Side-chain replacements in a nanobody against ClpS

ClpS is a bacterial adaptor protein that delivers substrates to the ATP-dependent Clp protease. The site considered here combined a loop rich in asparagine and aspartate with neighbouring helices bearing aromatic, polar and acidic side chains. All structures and outcomes below were predicted, and none came from measurement.

Target sequence: MMNGNHAMTKEKTHQDSKEEDVGLLDDIYTLLLINDDFNTFEFVIETLMELCHHTYEQAFQCAFITHNYGKCDVMHGAYSELEPIANTMLNRGLTVKIVL

Starting nanobody: EVQLVESGGGLVQPGRSLTLSCAASGSKQSSDAMGWYRQAPGKQRELVAAINRGHAPYADSVKGRFTISRDNAKNSIYLQMNSLRPEDTALYYCARVVRLPLGSGYWGQGTQVTVSS

Predicted structure:
């Protein structure tokens, strides 16, 4: 990224629209929780409440969905907003992805 | 360790109701989440309802028709299944909902529910 001018990476596009641009676009990203072999329901719920500000009910619902379907959207926002949360979740042993 | 015994399954017509029961023996601690799973032939096992701390998420396919409840004094959970459909036909299991991945855990024999016109 900082090597930006990579020949004009995909498109330039947005200027500084709202909050800090991440990459080249001011898109709204999704933080996904992905199923894993290690974590308990309670740990996942507590982490979502702490880091994503879920109520217990929201976090329980997300854990339920991840358990059944392999993944669940847990937050939406700018990449710069999501990245530190995702890194913290990864450091705690959860598996997460940021996607468009 | 908790041992779980399911009961209440049977053969019913579409539109009718059944109540499944799950009795747990062992520790009386009631802080663990509990749930009802089902598995139909050829399909992956699904958590259809769970309960903890007064909150009860449901799978979309059963929301509004199934109700999970917990009686801590009897150390039991129940699944009230209303408006049953042929698609609800499955072997139903109760279990603690402890680990994130499906398929891990200790399963009893289950109780068969068959909805047939």
């Amino acid at each position: 990224m900082m090597n930006g001018n990579h020949a004009m990476t995909k498109e330039k596009t947005h200027q500084d629209s709202k909050e800090e641009d991440v990459g080249l676009l001011d898109d709204i990203y999704t933080l996904l929780l992905i199923n894993d072999d290690f974590n308990t329901f309670e740990f996942v719920i507590e982490t979502l409440m702490e880091l994503c500000h879920h109520t217990y009910e929201q976090a329980f619902q997300c854990a339920f969905i991840t358990h059944n379907y392999g993944k669940c959207d847990v937050m939406h926002g700018a990449y710069s907003e999501l990245e530190p949360i995702a890194n913290t979740m990864l450091n705690r042993g959860l598996t997460v992805k940021i996607v468009l | 360790e908790v041992q779980l015994v399911e009961s209440g399954g049977g053969l019913v017509q579409p539109g009718r109701s059944l109540t499944l029961s799950c009795a747990a023996s062992g520790s009386k601690q009631s802080s663990d989440a509990m749930g009802w799973y089902r598995q139909a032939p050829g399909k992956q096992r699904e958590l259809v309802a769970a309960i903890n701390r007064g909150h009860a998420p449901y799978a979309d396919s059963v929301k509004g028709r199934f109700t999970i409840s917990r009686d801590n004094a009897k150390n039991s959970i129940y699944l009230q299944m209303n408006s049953l459909r042929p698609e609800d036909t499955a072997l139903y299991y109760c279990a603690r909902v402890v680990r994130l991945p499906l398929g891990s855990g200790y399963w009893g024999q289950g109780t068969q529910v068959t909805v047939s016109s």

Residues were numbered sequentially along each chain, without an antibody numbering scheme. Each variant carried a replacement in the binder and was compared with the incumbent, the best design up to that point.

1. According to the prediction, the N52R variant bound the target far worse than the incumbent. In CDR2, N52 had hydrogen-bonded to target Y56 and rested against target F60. With arginine, no reliable model of the complex emerged, so the idea that the longer side chain did not fit remained an inference.

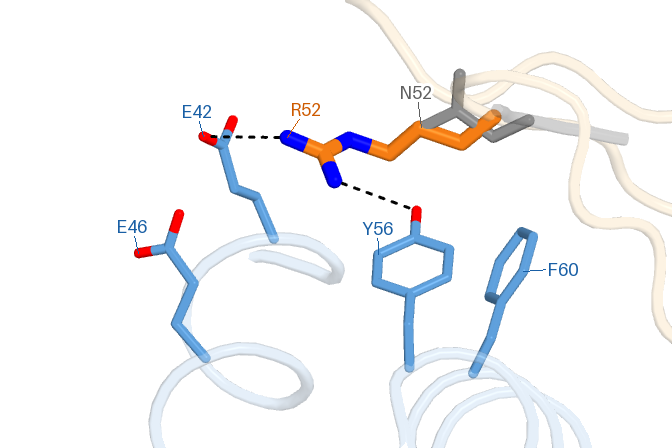
N52R, with the old side chain in gray, the new one in orange and target residues E42, E46, Y56 and F60 in blue. The close-ups each come from a single predicted structure, whose polar contacts are dashed; a bond that most other predictions lack is treated as absent in the text.

2. The binder bearing A59S was predicted to engage the target less tightly than the incumbent. In CDR2, A59 had only grazed target F64 and Y69, whereas serine lay against F64. The closer contact may have been unhelpful because it brought a polar group up to a nonpolar ring.

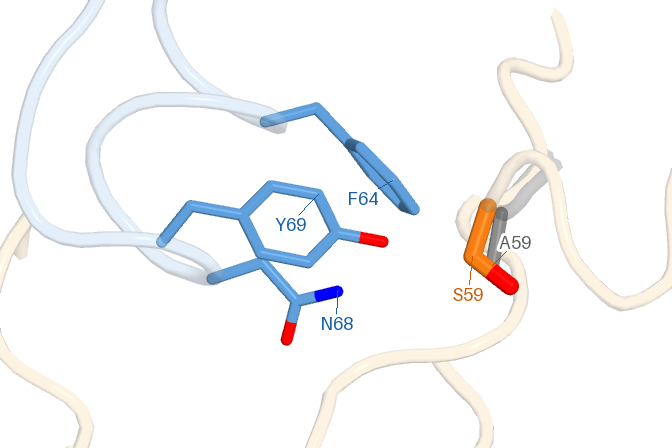
A59S beside target F64, N68 and Y69.

3. When P101S was applied to the binder, predicted binding went up. This CDR3 proline had leaned on target D36 and D37. Serine hydrogen-bonded to the D37 side chain and the D36 backbone, while its own backbone bonded to target N35 and D36. Proline has neither a hydroxyl nor a backbone NH, so adding these donors probably suited the acidic loop. The gain came despite a lost salt bridge between binder R53 and target E42, and P101S was carried forward.

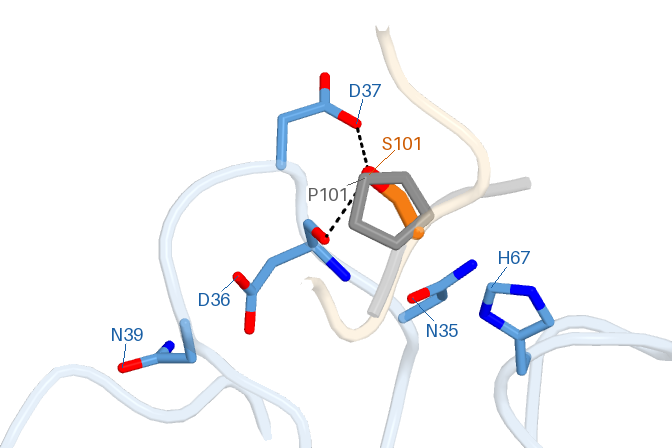
P101S with target N35, D36, D37, N39 and H67.

4. Once V97N was made, modelled recognition of the target deteriorated sharply. In CDR3, V97 had packed against target F41, but asparagine merely brushed target T40. Backbone hydrogen bonds from binder L100 to target H67 and from binder S101 to target N35 also disappeared. A hydrophobic contact here seemed to help seat the rest of the loop.

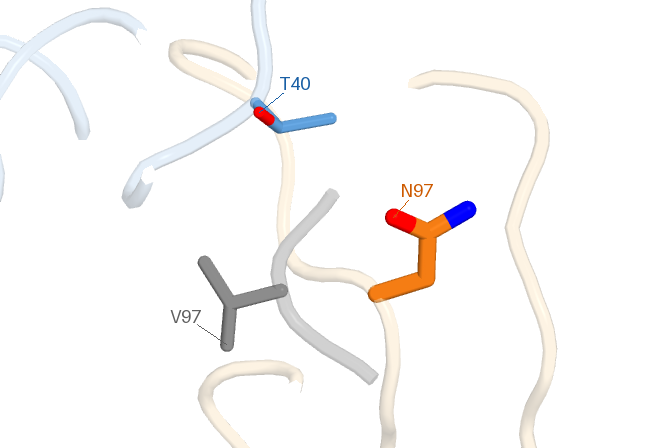
V97N near target T40, with the old binder laid onto the new pose.

5. The prediction had the P57V variant binding about as well as the incumbent. Valine preserved this CDR2 proline's contacts with target F60 and F64 and added target Q61. Binder R53 regained its salt bridge, while binder H55 lost contact with target E57. One compact nonpolar residue apparently stood in for another, and proline was retained.

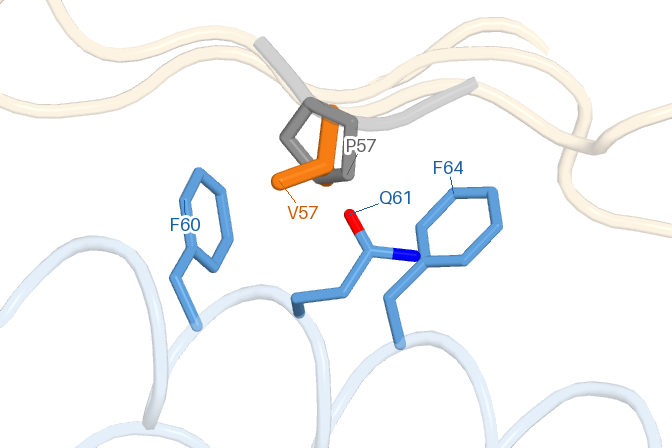
P57V with target F60, Q61 and F64.

6. The binder bearing L100T was expected to engage the target far less tightly than the incumbent. From CDR3, L100 had nestled among target N35, V44, A63 and T66, with backbone hydrogen bonds to target N39 and H67. The threonine variant could not be placed on the target with confidence. Its shorter, more polar side chain presumably could not fill the space that leucine had occupied.

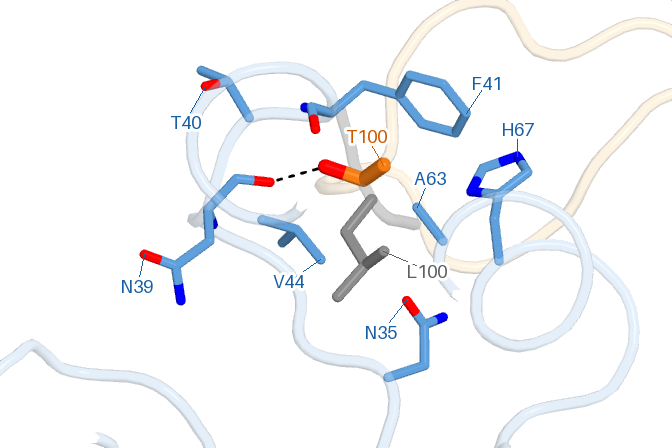
L100T among target N35, N39, F41, V44, A63 and H67.

7. When P57Y was applied, computed binding went down steeply. Tyrosine kept proline's contacts with target F60 and F64 and reached target Q61, as valine had. Binder N52 and R53 gained polar interactions with target E42, but binder H55 left target E57 and binder S101 lost its backbone bond to target N35. These mixed changes did not clearly explain the drop, although the ring's bulk was a plausible cause.

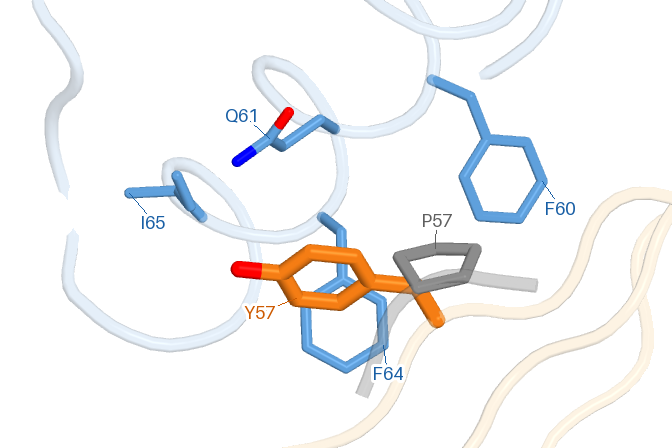
P57Y with target F60, Q61, F64 and I65.

8. With S101H made, predicted recognition continued essentially unaltered. Histidine gave up serine's hydrogen bonds to target D36, but kept those to target N35 and D37 and also lay against D37. The shared bonds suggested that hydrogen bonding to this loop mattered more than small size. Serine stayed in the incumbent.

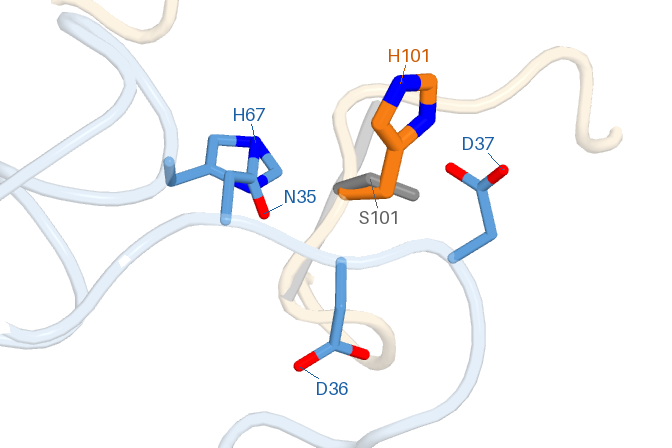
S101H with target N35, D36, D37 and H67.

9. According to the prediction, the A50Y variant bound far worse than the incumbent. In CDR2, A50 had sat against target F60 and F64. Tyrosine instead touched target F41 and F60 and hydrogen-bonded to target E42. New polar contacts formed elsewhere too, but binder A33 lost target F60 and binder N52 lost its bond to target Y56. The large ring probably forced a closely fitted patch to rearrange.

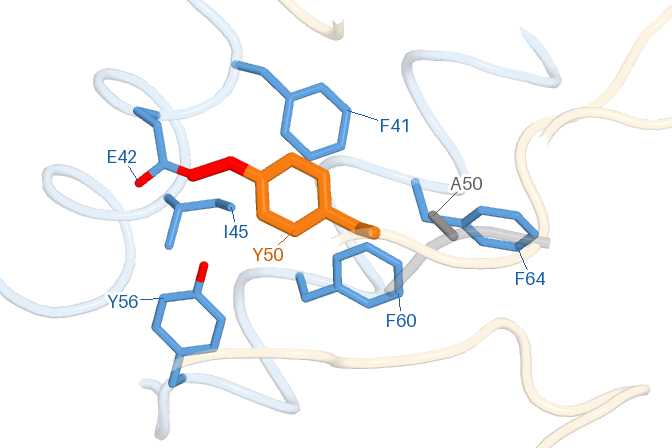
A50Y among target F41, E42, Y56, F60 and F64.

10. The binder bearing V97I was predicted to engage the target more tightly than the incumbent. Isoleucine packed against target F41 as valine had. Around it, binder A33 gained contact with F41, binder N52 and R53 formed a hydrogen bond and a salt bridge with target E42, and binder D32 no longer sat near that like charge. The extra carbon may have improved the fit while preserving the hydrophobic character that asparagine lacked. V97I was carried forward alongside P101S.

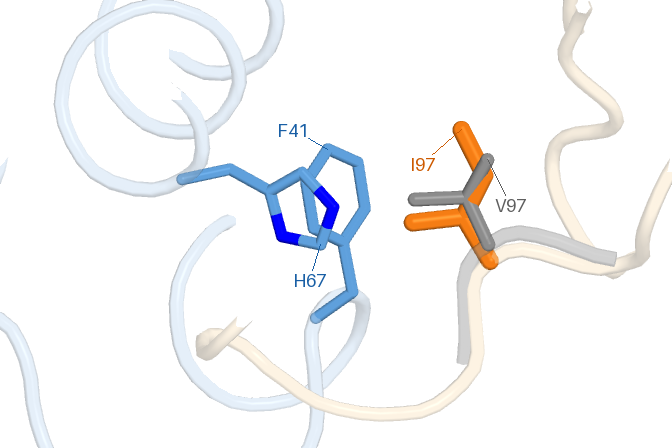
V97I with target F41 and H67.

11. When A33I was applied, modelled binding stayed roughly flat. Alanine and isoleucine at this CDR1 position both touched target F41 and F60, and binder A59 gained contact with target F64. There appeared to be room for a larger hydrophobic group but little reward for it, and alanine remained.

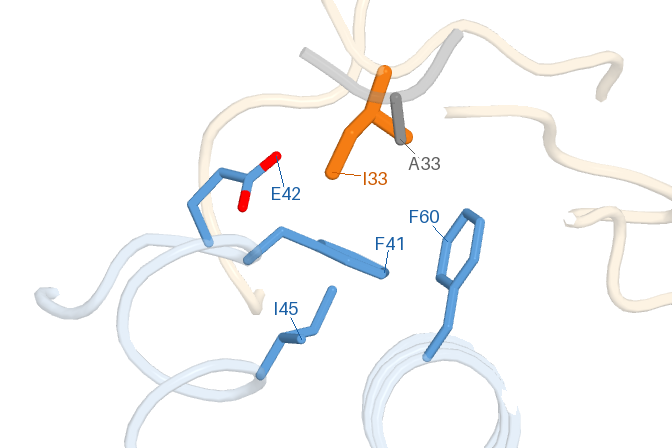
A33I with target F41, E42, I45 and F60.

12. Once L100K was made, predicted recognition deteriorated greatly. Lysine lay against target D37, abandoning leucine's packing with target N35, V44 and T66 and its backbone hydrogen bonds. The backbone bond between binder V98 and target F41 also broke. Together with the threonine result, this suggested that the position needed a sizeable hydrophobic side chain, even with acidic target residues nearby.

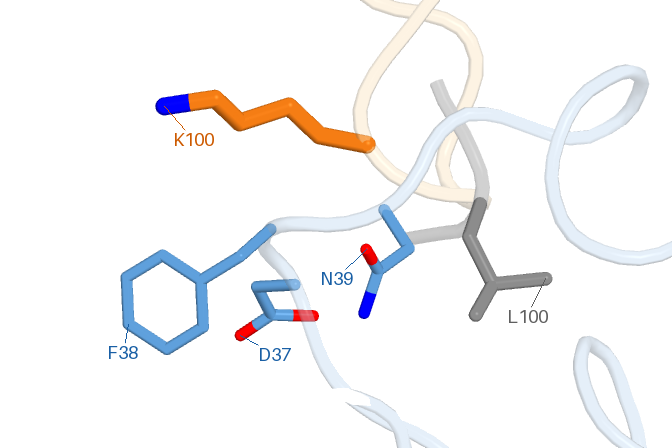
L100K near target D37, F38 and N39, with the old binder laid onto the new pose.

13. In the prediction, the S31G variant bound much as the incumbent did. Serine and glycine at this CDR1 position each made only glancing contact with target E42. The hydroxyl apparently contributed little at the rim of the interface, and the replacement was not adopted.

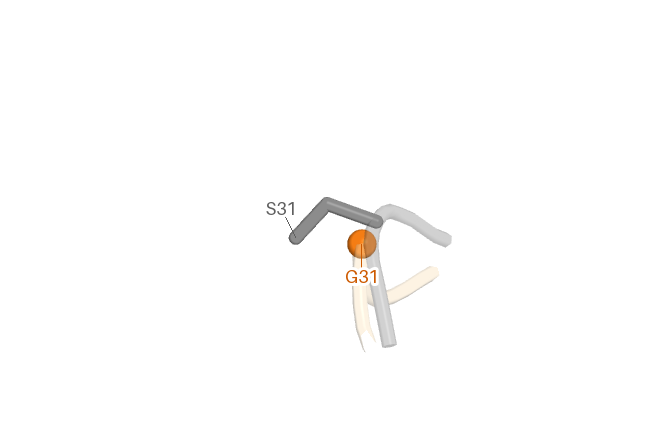
S31G, with no target residue close enough to be drawn.

14. The binder bearing N52M was computed to engage the target far less tightly than the incumbent. Asparagine had hydrogen-bonded to target E42 and Y56, whereas methionine only packed against them and target F60. Binder A33 and H55 also lost their respective contacts with target F60 and E57. Like the arginine result, this pointed to a need for a short polar side chain.

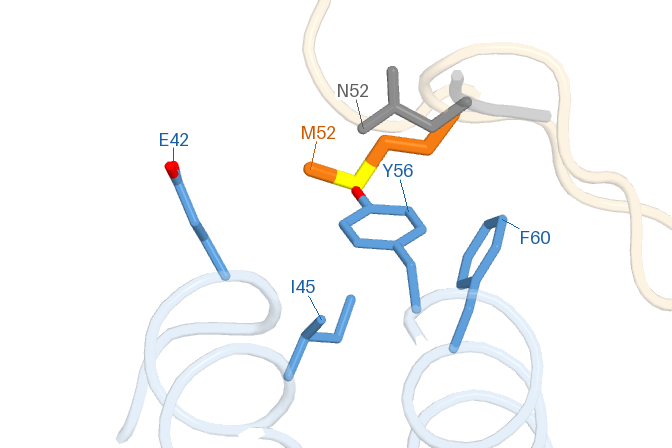
N52M with target E42, I45, Y56 and F60.

15. When R99G was applied, predicted binding went down. In CDR3, R99 had hydrogen-bonded to the backbone of target F38 and rested on target T40. Glycine only skimmed the surface, and the contacts of binder A33 with target F41 and binder N52 with target E42 were lost. Removing the side chain may have both reduced contact and loosened the loop.

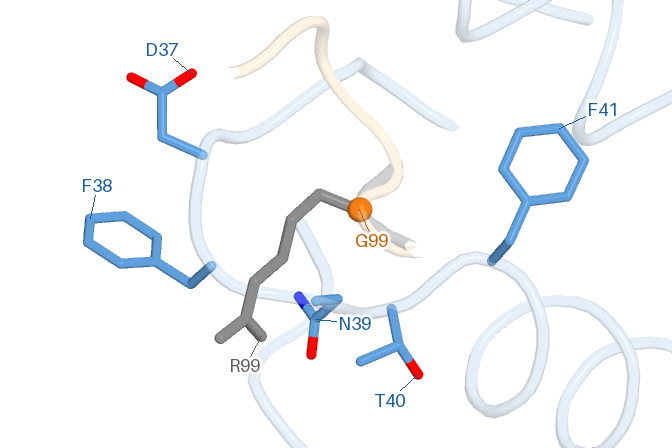
R99G with target D37, F38, N39, T40 and F41.

16. With A50S made, computed recognition deteriorated sharply. Serine touched target F60 and F64 just as alanine had, so the contacts did not explain the result. One possibility was the cost of taking a hydroxyl out of water and burying it against aromatic rings without a bonding partner.

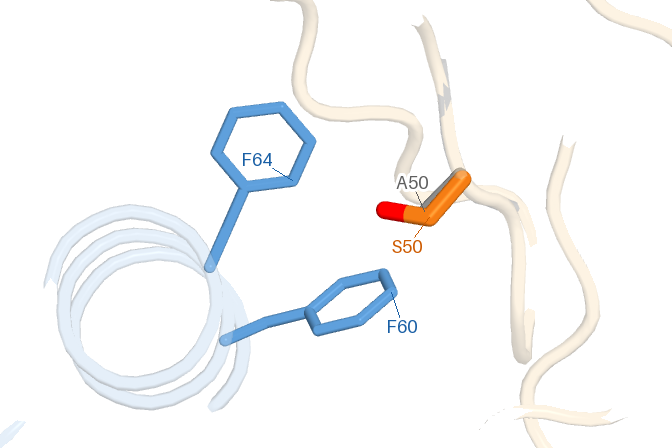
A50S beside target F60 and F64.

17. According to the prediction, the R53V variant bound worse than the incumbent. Valine maintained this CDR2 arginine's packing against target Y56 but could not form its salt bridge with target E42. The charge pair therefore seemed useful in this incumbent, although an earlier design had improved while losing it.

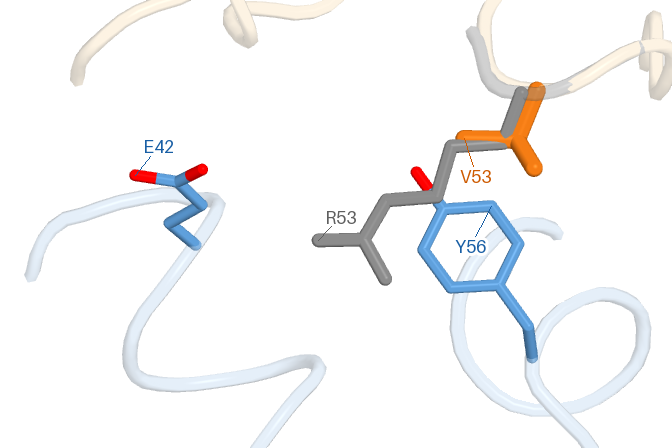
R53V with target E42 and Y56.

18. The binder bearing R99K was expected to engage the target about as tightly as the incumbent. Lysine lost arginine's contacts with target F38 and T40, and its backbone hydrogen-bonded to target H67. Set beside the glycine result, this suggested that a long, positive side chain near the acidic loop counted for more than those particular contacts. Arginine was retained.

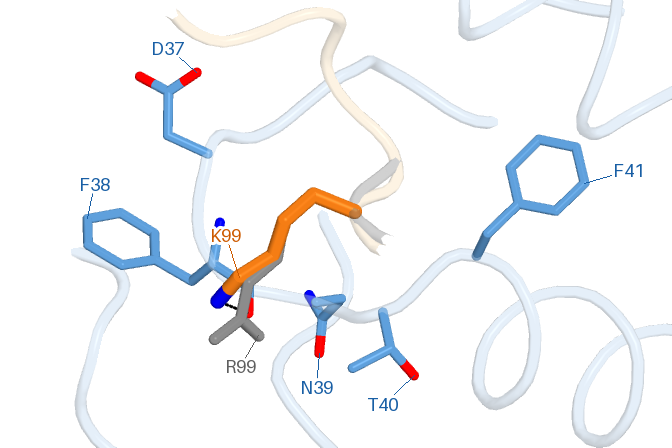
R99K with target D37, F38, N39, T40 and F41.

19. When P57Y was applied again, now to the incumbent containing I97, predicted binding went down. Tyrosine kept the contacts with target F60 and F64, reached target I65 and hydrogen-bonded to target N68. Binder A33, however, came away from target F41 and F60. In both backgrounds, the large ring seemed to gain its own contacts at the expense of others.

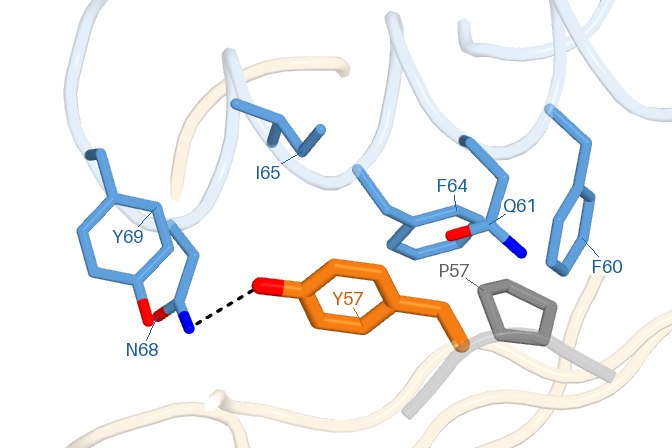
P57Y with target F60, Q61, F64, I65, N68 and Y69.

The best design overall was P101S+V97I. It was predicted to bind far better than the starting nanobody, and its interface was modelled with confidence.

Final nanobody: EVQLVESGGGLVQPGRSLTLSCAASGSKQSSDAMGWYRQAPGKQRELVAAINRGHAPYADSVKGRFTISRDNAKNSIYLQMNSLRPEDTALYYCARIVRLSLGSGYWGQGTQVTVSS

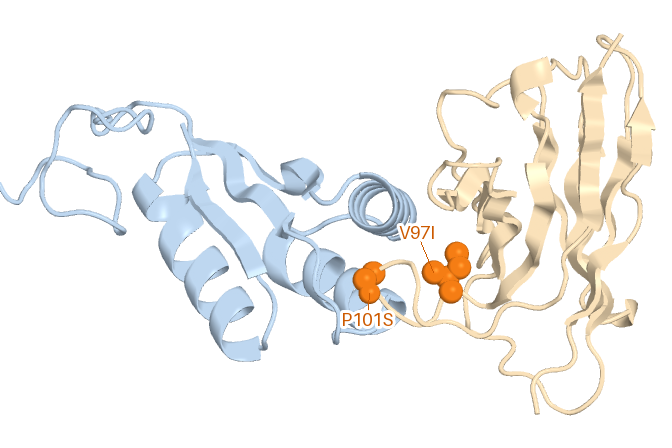
The whole final complex, with the target in pale blue, the binder in pale orange and the side chains that differ from the start as orange spheres.

The predictions favored a binder whose CDR3 combined hydrophobic packing with hydrogen bonds. Binder position 100 called for leucine against target V44 and T66, and position 97 did best with isoleucine against target F41. Binder position 101 suited serine or histidine, both able to bond to target N35 and D37, while position 99 accepted arginine or lysine. Framework residues Y37 and L47 also met the target around H67, but were never varied.

Along the target's helices, the predictions favored alanine at binder position 50 and compact proline or valine at 57, both facing target F60 and F64. They also favored asparagine at binder position 52 and arginine at 53, facing target E42 and Y56. Binder positions 31 and 33 tolerated the replacements tried. The binder changes predicted to be worth avoiding were tyrosine at 50 or 57, serine at 50 or 59, long side chains at 52, polar or charged ones at 97 or 100, and loss of the long, positive side chain at 53 or 99.